# Reading a minibinder interface with a TRAM domain-containing protein

The target is a TRAM domain-containing protein from Syntrophobacterales bacterium RBG_19FT_COMBO_59_10, possibly a single domain of it: MEEQAGISRAINNTLIGTRQEVLVEGNGDLAGYTHVGRCRRQAPEIDGVTHLKGGTPKTGDLVSCRITDADDYDLFAEIC

The starting design is a 74-residue minibinder: SMRRIRYLLKQLGLPAPETRKEAREVLTEVLKNLIKVGTSEKYVAKMIKKAKSMSKAQHIRRIGIYLEIIKENA

All structures and binding changes described here come from computation, with nothing measured at the bench.

The site combines strands and loops. The target's strands present H51, K53, D69, D74 and F76. One target loop offers the nonpolar L30 and A31 beside Y33, while another carries D71 and D72, which form an acidic stretch with D69 and D74.

The starting binder meets this surface mainly with helix 4. Its R61 and R62 pair with the target's aspartates, and its I65, Y66 and I69 supply nonpolar contacts. Binder T39, S40 and Y43 gather around the target's L30 loop. Each variant is compared with the baseline, meaning the best design so far.

## S40R, R62N and Y66W

Next to the baseline, the S40R, R62N and Y66W variant is predicted to bind far worse. In the baseline, binder S40, in a loop, makes a backbone hydrogen bond with target D29. On helix 4, binder R62 forms salt bridges with target D71 and D74, and binder Y66 rests on target L30.

The variant cannot be placed reliably on the target. Losing arginine's charge and reach is a plausible cause, but the replacements cannot be judged separately. None is kept.

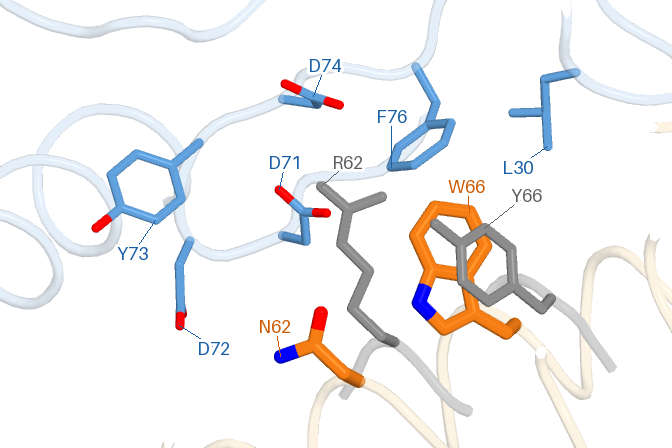
R62N and Y66W, with old side chains in gray and new ones in orange, beside target L30, D71, D72, Y73, D74 and F76 in blue. Only one of the repeated predictions is pictured each time, with dashes for its possible hydrogen bonds; some don't hold up in repeat predictions, and the text doesn't count them.

## Y43R, R62L and I65Y

For Y43R, R62L and I65Y together, the predicted effect on binding is strongly unfavorable. Binder Y43, on helix 3, normally lies against target D29, L30 and H51, and binder I65, on helix 4, against target D69 and F76.

No dependable arrangement emerges for the variant. It gives up an aromatic face at 43, removes the charge at 62 and adds bulk at 65, any of which could matter. The baseline stands.

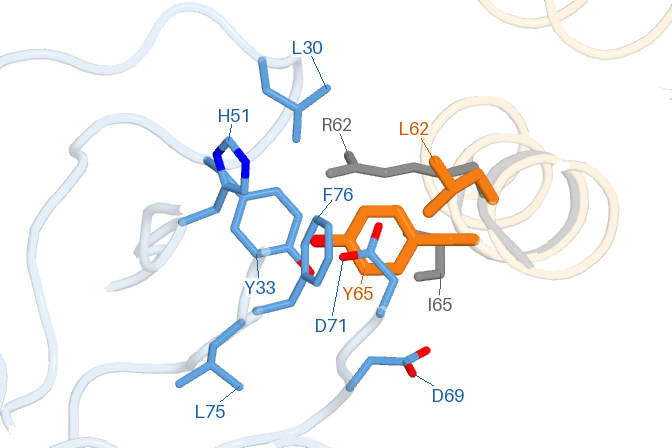
I65Y and R62L, with the variant overlaid on the earlier design's pose, near target L30, Y33, H51, D69, D71 and F76.

## K50M

K50M is worth a look, because it leaves predicted binding about the same. The binder's lysine, on helix 3, hydrogen-bonds to the backbone of target D47, whereas methionine leans on target Y73. The polar and nonpolar contacts may be of similar value here. The replacement is not adopted at this step.

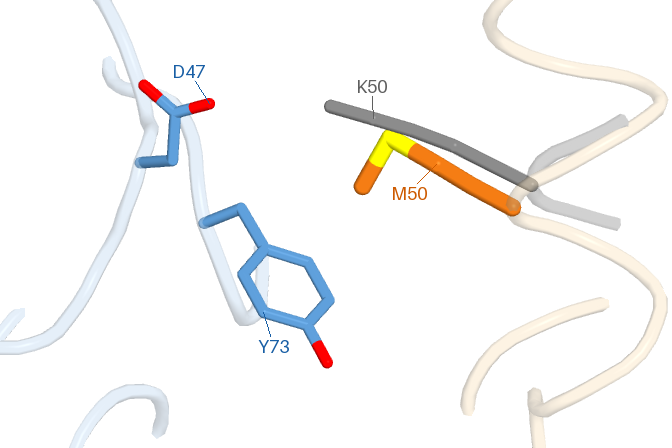
K50M beside target D47 and Y73.

## Y43A, Q58Y and R62K

With Y43A, Q58Y and R62K, the modelled interaction suffers badly. Binder Q58, on helix 4, originally touches and hydrogen-bonds to target D72, and the variant's placement is too uncertain to show what tyrosine does there. Lysine preserves the charge at 62 but lacks arginine's broad hydrogen-bonding group, while alanine removes the ring at 43. The cause remains unresolved, and the set is dropped.

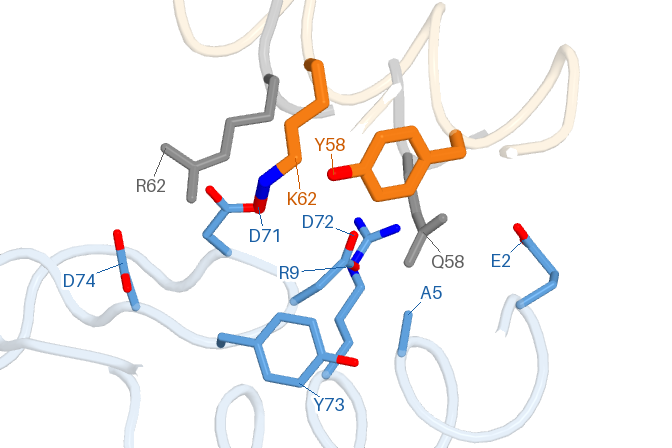
R62K and Q58Y near target R9, D71, D72, Y73 and D74.

## A16P

A16P has essentially no expected effect on affinity. Position 16 lies in a binder loop, where neither alanine nor proline makes lasting contact with the target. Proline restricts the backbone, which this design appears to tolerate. The baseline keeps alanine.

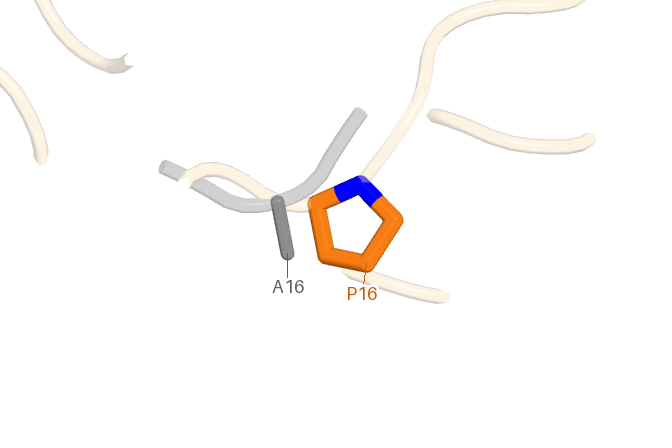
A16P, with no target residue close enough to draw.

## Y43V, R61P and E72K

Compared with the baseline, the Y43V, R61P and E72K variant is predicted to bind much more weakly. On the baseline's helix 4, R61 forms a salt bridge with target D69, hydrogen-bonds to the backbone of target A70 and lies against target D71. Binder E72 pairs with target K53.

The variant has no trustworthy bound structure, and each replacement is suspect. Valine offers less surface than tyrosine, proline tends to disrupt helices, and lysine could repel target K53. All are discarded.

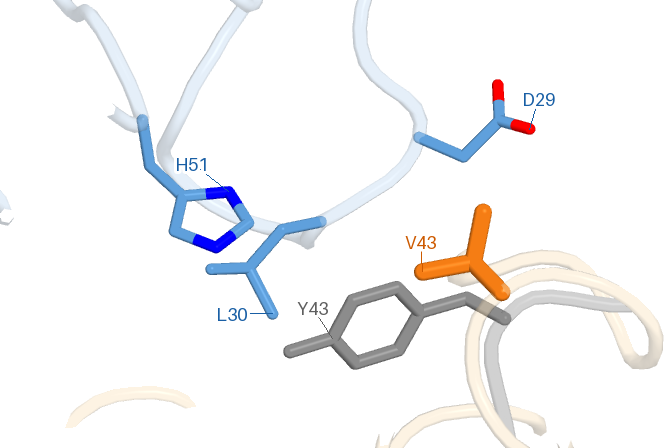
Y43V beside target D29, L30 and H51.

## S53K

For S53K, the computed verdict on binding is neutral. Binder position 53, on helix 3, has no persistent target contact as either serine or lysine. Extra positive charge without a partner seems to offer little, even against an acidic site. Serine stays.

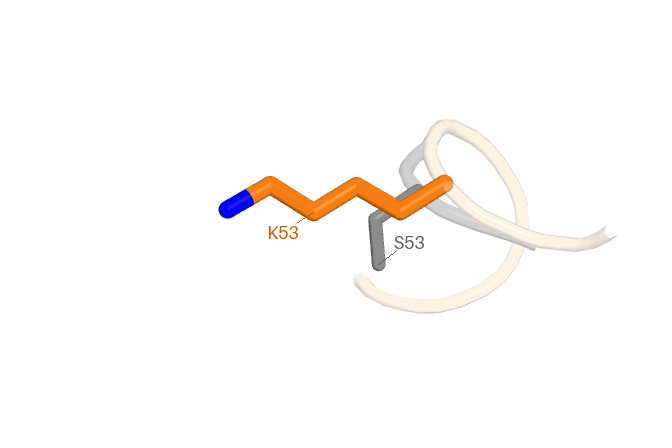
Binder S53K, with no target residue within drawing range.

## K56R, H59L and I70L

The combination of K56R, H59L and I70L deserves attention, because it improves predicted binding. All three sit on binder helix 4, and none steadily touches the target before or after. Elsewhere, binder L34 loses its contact with target L30.

The contacts do not explain the gain. Leucine generally favors helices more than histidine or isoleucine does, so a better-supported helix is possible, but no single replacement can be credited. This variant becomes the baseline.

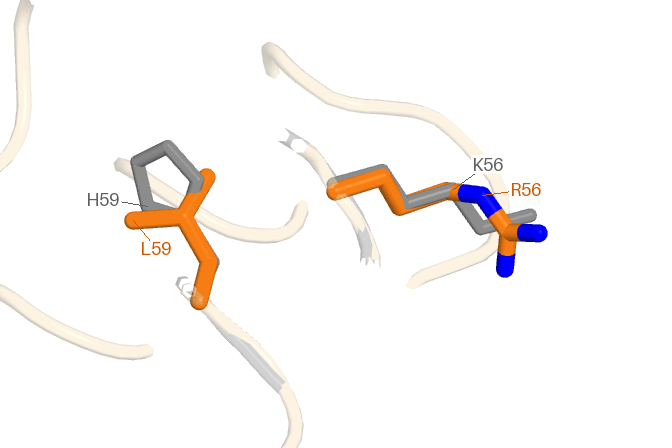
K56R and H59L, with no target residue near enough to show.

## R61L

With R61L, the predicted interaction suffers greatly. In the current baseline, binder R61 hydrogen-bonds to target N13 and the backbone of target A70, and forms a salt bridge with target D69. Leucine merely rests against target D71, and binder M54 also loses contact with target Y73.

This isolated replacement suggests that nonpolar contact cannot stand in for arginine's charge and hydrogen bonds. Arginine is retained.

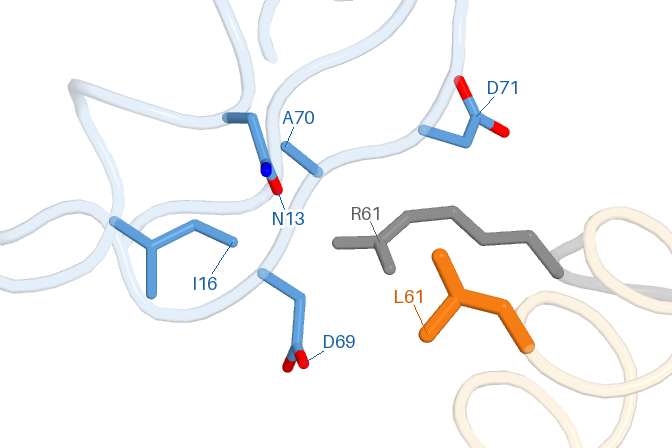
R61L among target N13, I16, D69, A70 and D71.

## K50M on the current baseline

The expected effect of K50M on affinity is now beneficial. In this baseline, binder K50 already lies against target Y73 and no longer bonds to target D47. Methionine keeps the contact with the ring.

A flexible, uncharged side chain may suit that aromatic surface better, and this time there is no hydrogen bond to give up, which could explain the difference from the earlier neutral result. K50M joins the baseline.

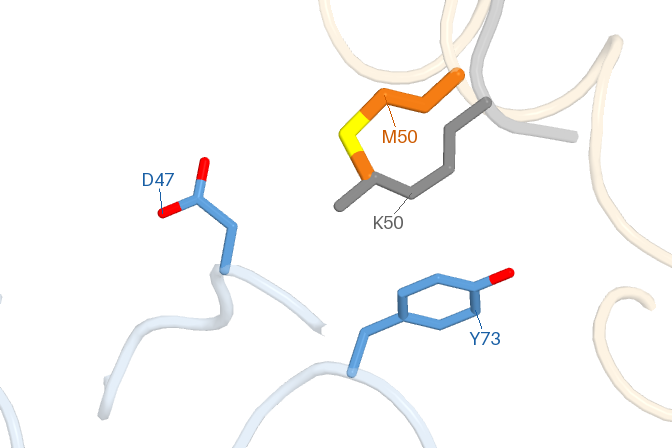
K50M with target D47 and Y73.

## A45K

Next to the baseline, the A45K variant is predicted to bind about equally well. This position on binder helix 3 makes no sustained target contact with either side chain. As with S53K, the added lysine finds no partner on the target, and it is not carried forward.

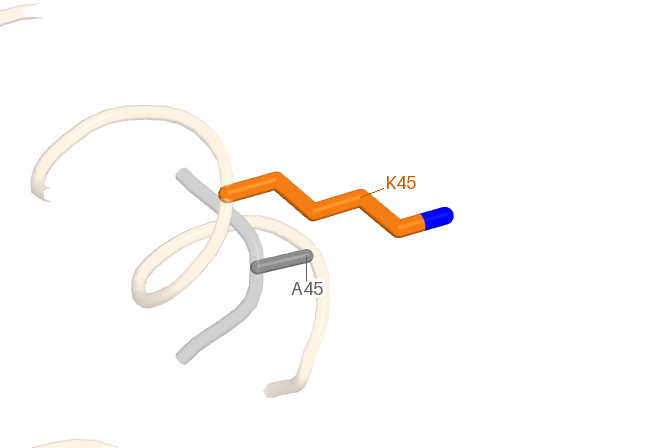
A45K, with no target residue close enough to appear.

## A16P on the current baseline

When A16P is evaluated again, the prediction for binding is unfavorable. The binder loop position still has no stable contact with the target, so contacts cannot account for the decline. Proline's rigidity may matter differently in the altered binder, a reminder that a neutral result need not transfer between designs. Alanine remains.

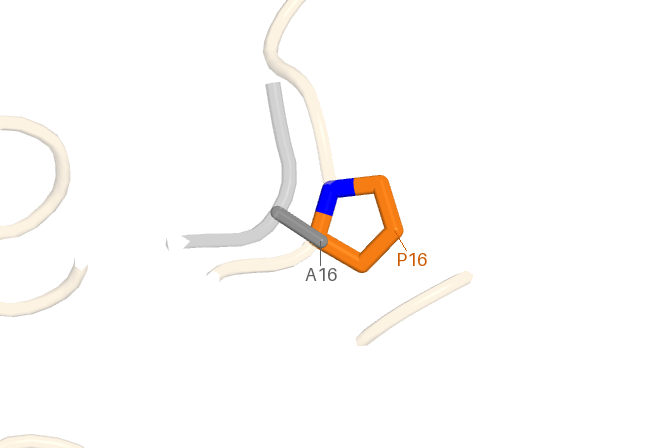
A16P, with the target too distant to draw.

## T39N

T39N merits a look, because it severely impairs predicted binding. Binder T39, in a loop, nestles against target L30 and hydrogen-bonds to the backbone of target A31. With asparagine, the binder has no reliable placement.

Threonine carries a methyl and a hydroxyl on one short branch, apparently suiting a spot where a nonpolar side chain adjoins accessible backbone. Asparagine can hydrogen-bond too, but has a different reach and no methyl. Threonine stays.

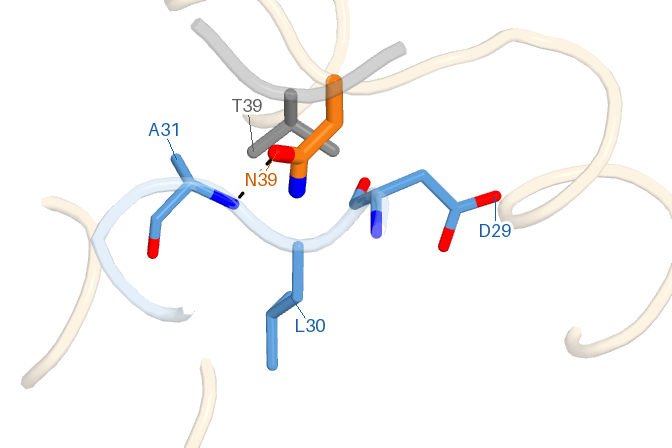
T39N beside target D29, L30 and A31.

## Q58L

With Q58L, the computed interaction weakens sharply. Binder Q58 now hydrogen-bonds to target D72 and Y73 and lies against the latter. Leucine touches target D71, D72 and Y73, and binder R62 gains packing against target D71, but the hydrogen bonds at 58 disappear.

Covering an acidic loop with a side chain that cannot satisfy its polar groups probably costs more than the added packing returns. The baseline is unchanged.

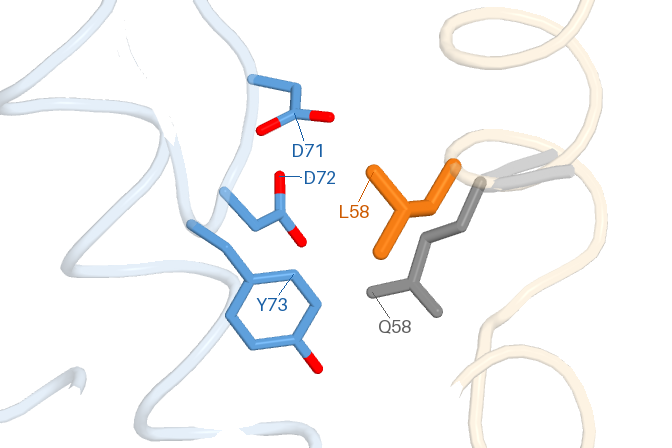
Q58L next to target D71, D72 and Y73.

## I35E

The predicted effect of I35E on affinity is beneficial. Position 35, on binder helix 2, makes no consistent target contact as isoleucine or glutamate, so the contacts offer no explanation. An indirect effect on the binder's own structure or surface charge is possible. I35E enters the baseline.

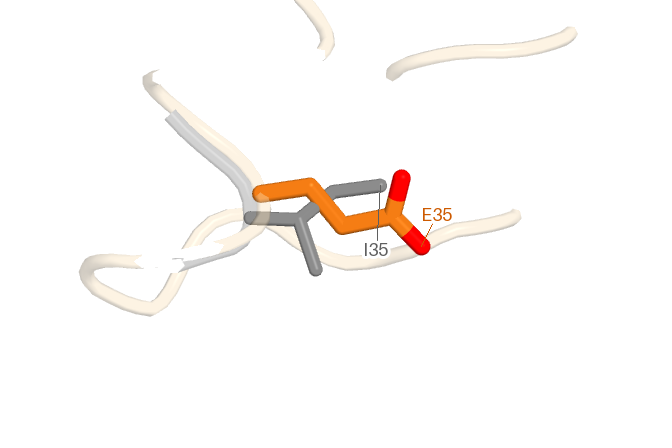
I35E, with no target residue near enough to include.

## I69E

Relative to the baseline, the I69E variant is predicted to bind far worse. Binder I69, on helix 4, fits against target L30, A31, Y33 and F76. Of these, glutamate keeps only Y33, while adding a salt bridge to target K53. Binder L34 also gains contact with target L30, and binder R62 with target F76.

These additions apparently cannot repay the lost packing and the cost of putting a charge in a hydrophobic patch. Isoleucine is kept.

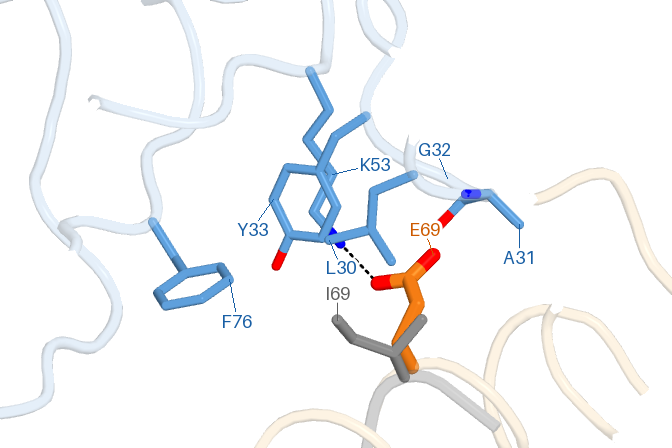
I69E among target L30, A31, G32, Y33, K53 and F76.

## R61E

For R61E, the computed verdict on binding is strongly unfavorable. Binder R61 pairs with target D69, bonds to the backbone of target A70 and touches target D71, whereas the variant cannot be positioned with confidence. Glutamate would probably be repelled by the aspartates. Since neutral leucine also fares badly, losing arginine's own interactions likely matters too. The replacement is rejected.

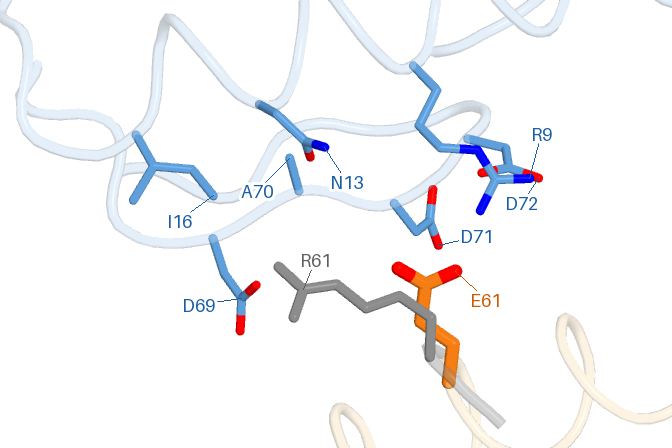
R61E near target R9, N13, I16, D69, A70, D71 and D72.

## The resulting design

The best design carries I35E, K50M, K56R, H59L and I70L: SMRRIRYLLKQLGLPAPETRKEAREVLTEVLKNLEKVGTSEKYVAKMIKMAKSMSRAQLIRRIGIYLEILKENA

It is predicted to bind far better than the starting design, and its interface is modelled with confidence. Of the replaced residues, only M50 steadily touches the target.

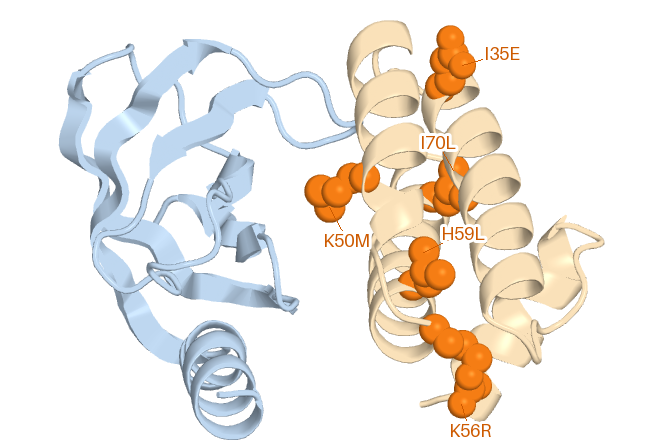
The final complex, with the target in pale blue, the binder in pale orange and side chains that differ from the start as orange spheres.

## What this target wants from a binder

At the target's acidic stretch, the predictions favor positive charge and hydrogen-bond donors: arginine at binder position 61 for target D69 and A70, and glutamine at 58 for target D72 and Y73. At the hydrophobic patch, they favor a nonpolar side chain such as isoleucine at binder position 69, with threonine at 39 meeting target L30 and A31. Single replacements support each of these choices, as well as methionine at binder position 50 against target Y73, whose benefit depends on the surrounding design.

Binder Y43, M54, I65 and Y66 supply further packing, and binder S40 a backbone hydrogen bond. Binder R62 pairs with target D71 and D74, and binder E72 with target K53. Their individual importance is less certain, because they are changed only in combination or, for M54, not at all.

Positions outside the interface can offer predicted gains, although proline at binder position 16 is neutral at best. Within the interface, the predictions argue against removing or reversing the charge at binder position 61, trading the hydrogen bonds at 58 for nonpolar contact, putting asparagine at 39, or placing an acidic side chain at 69, even when it gains a salt bridge.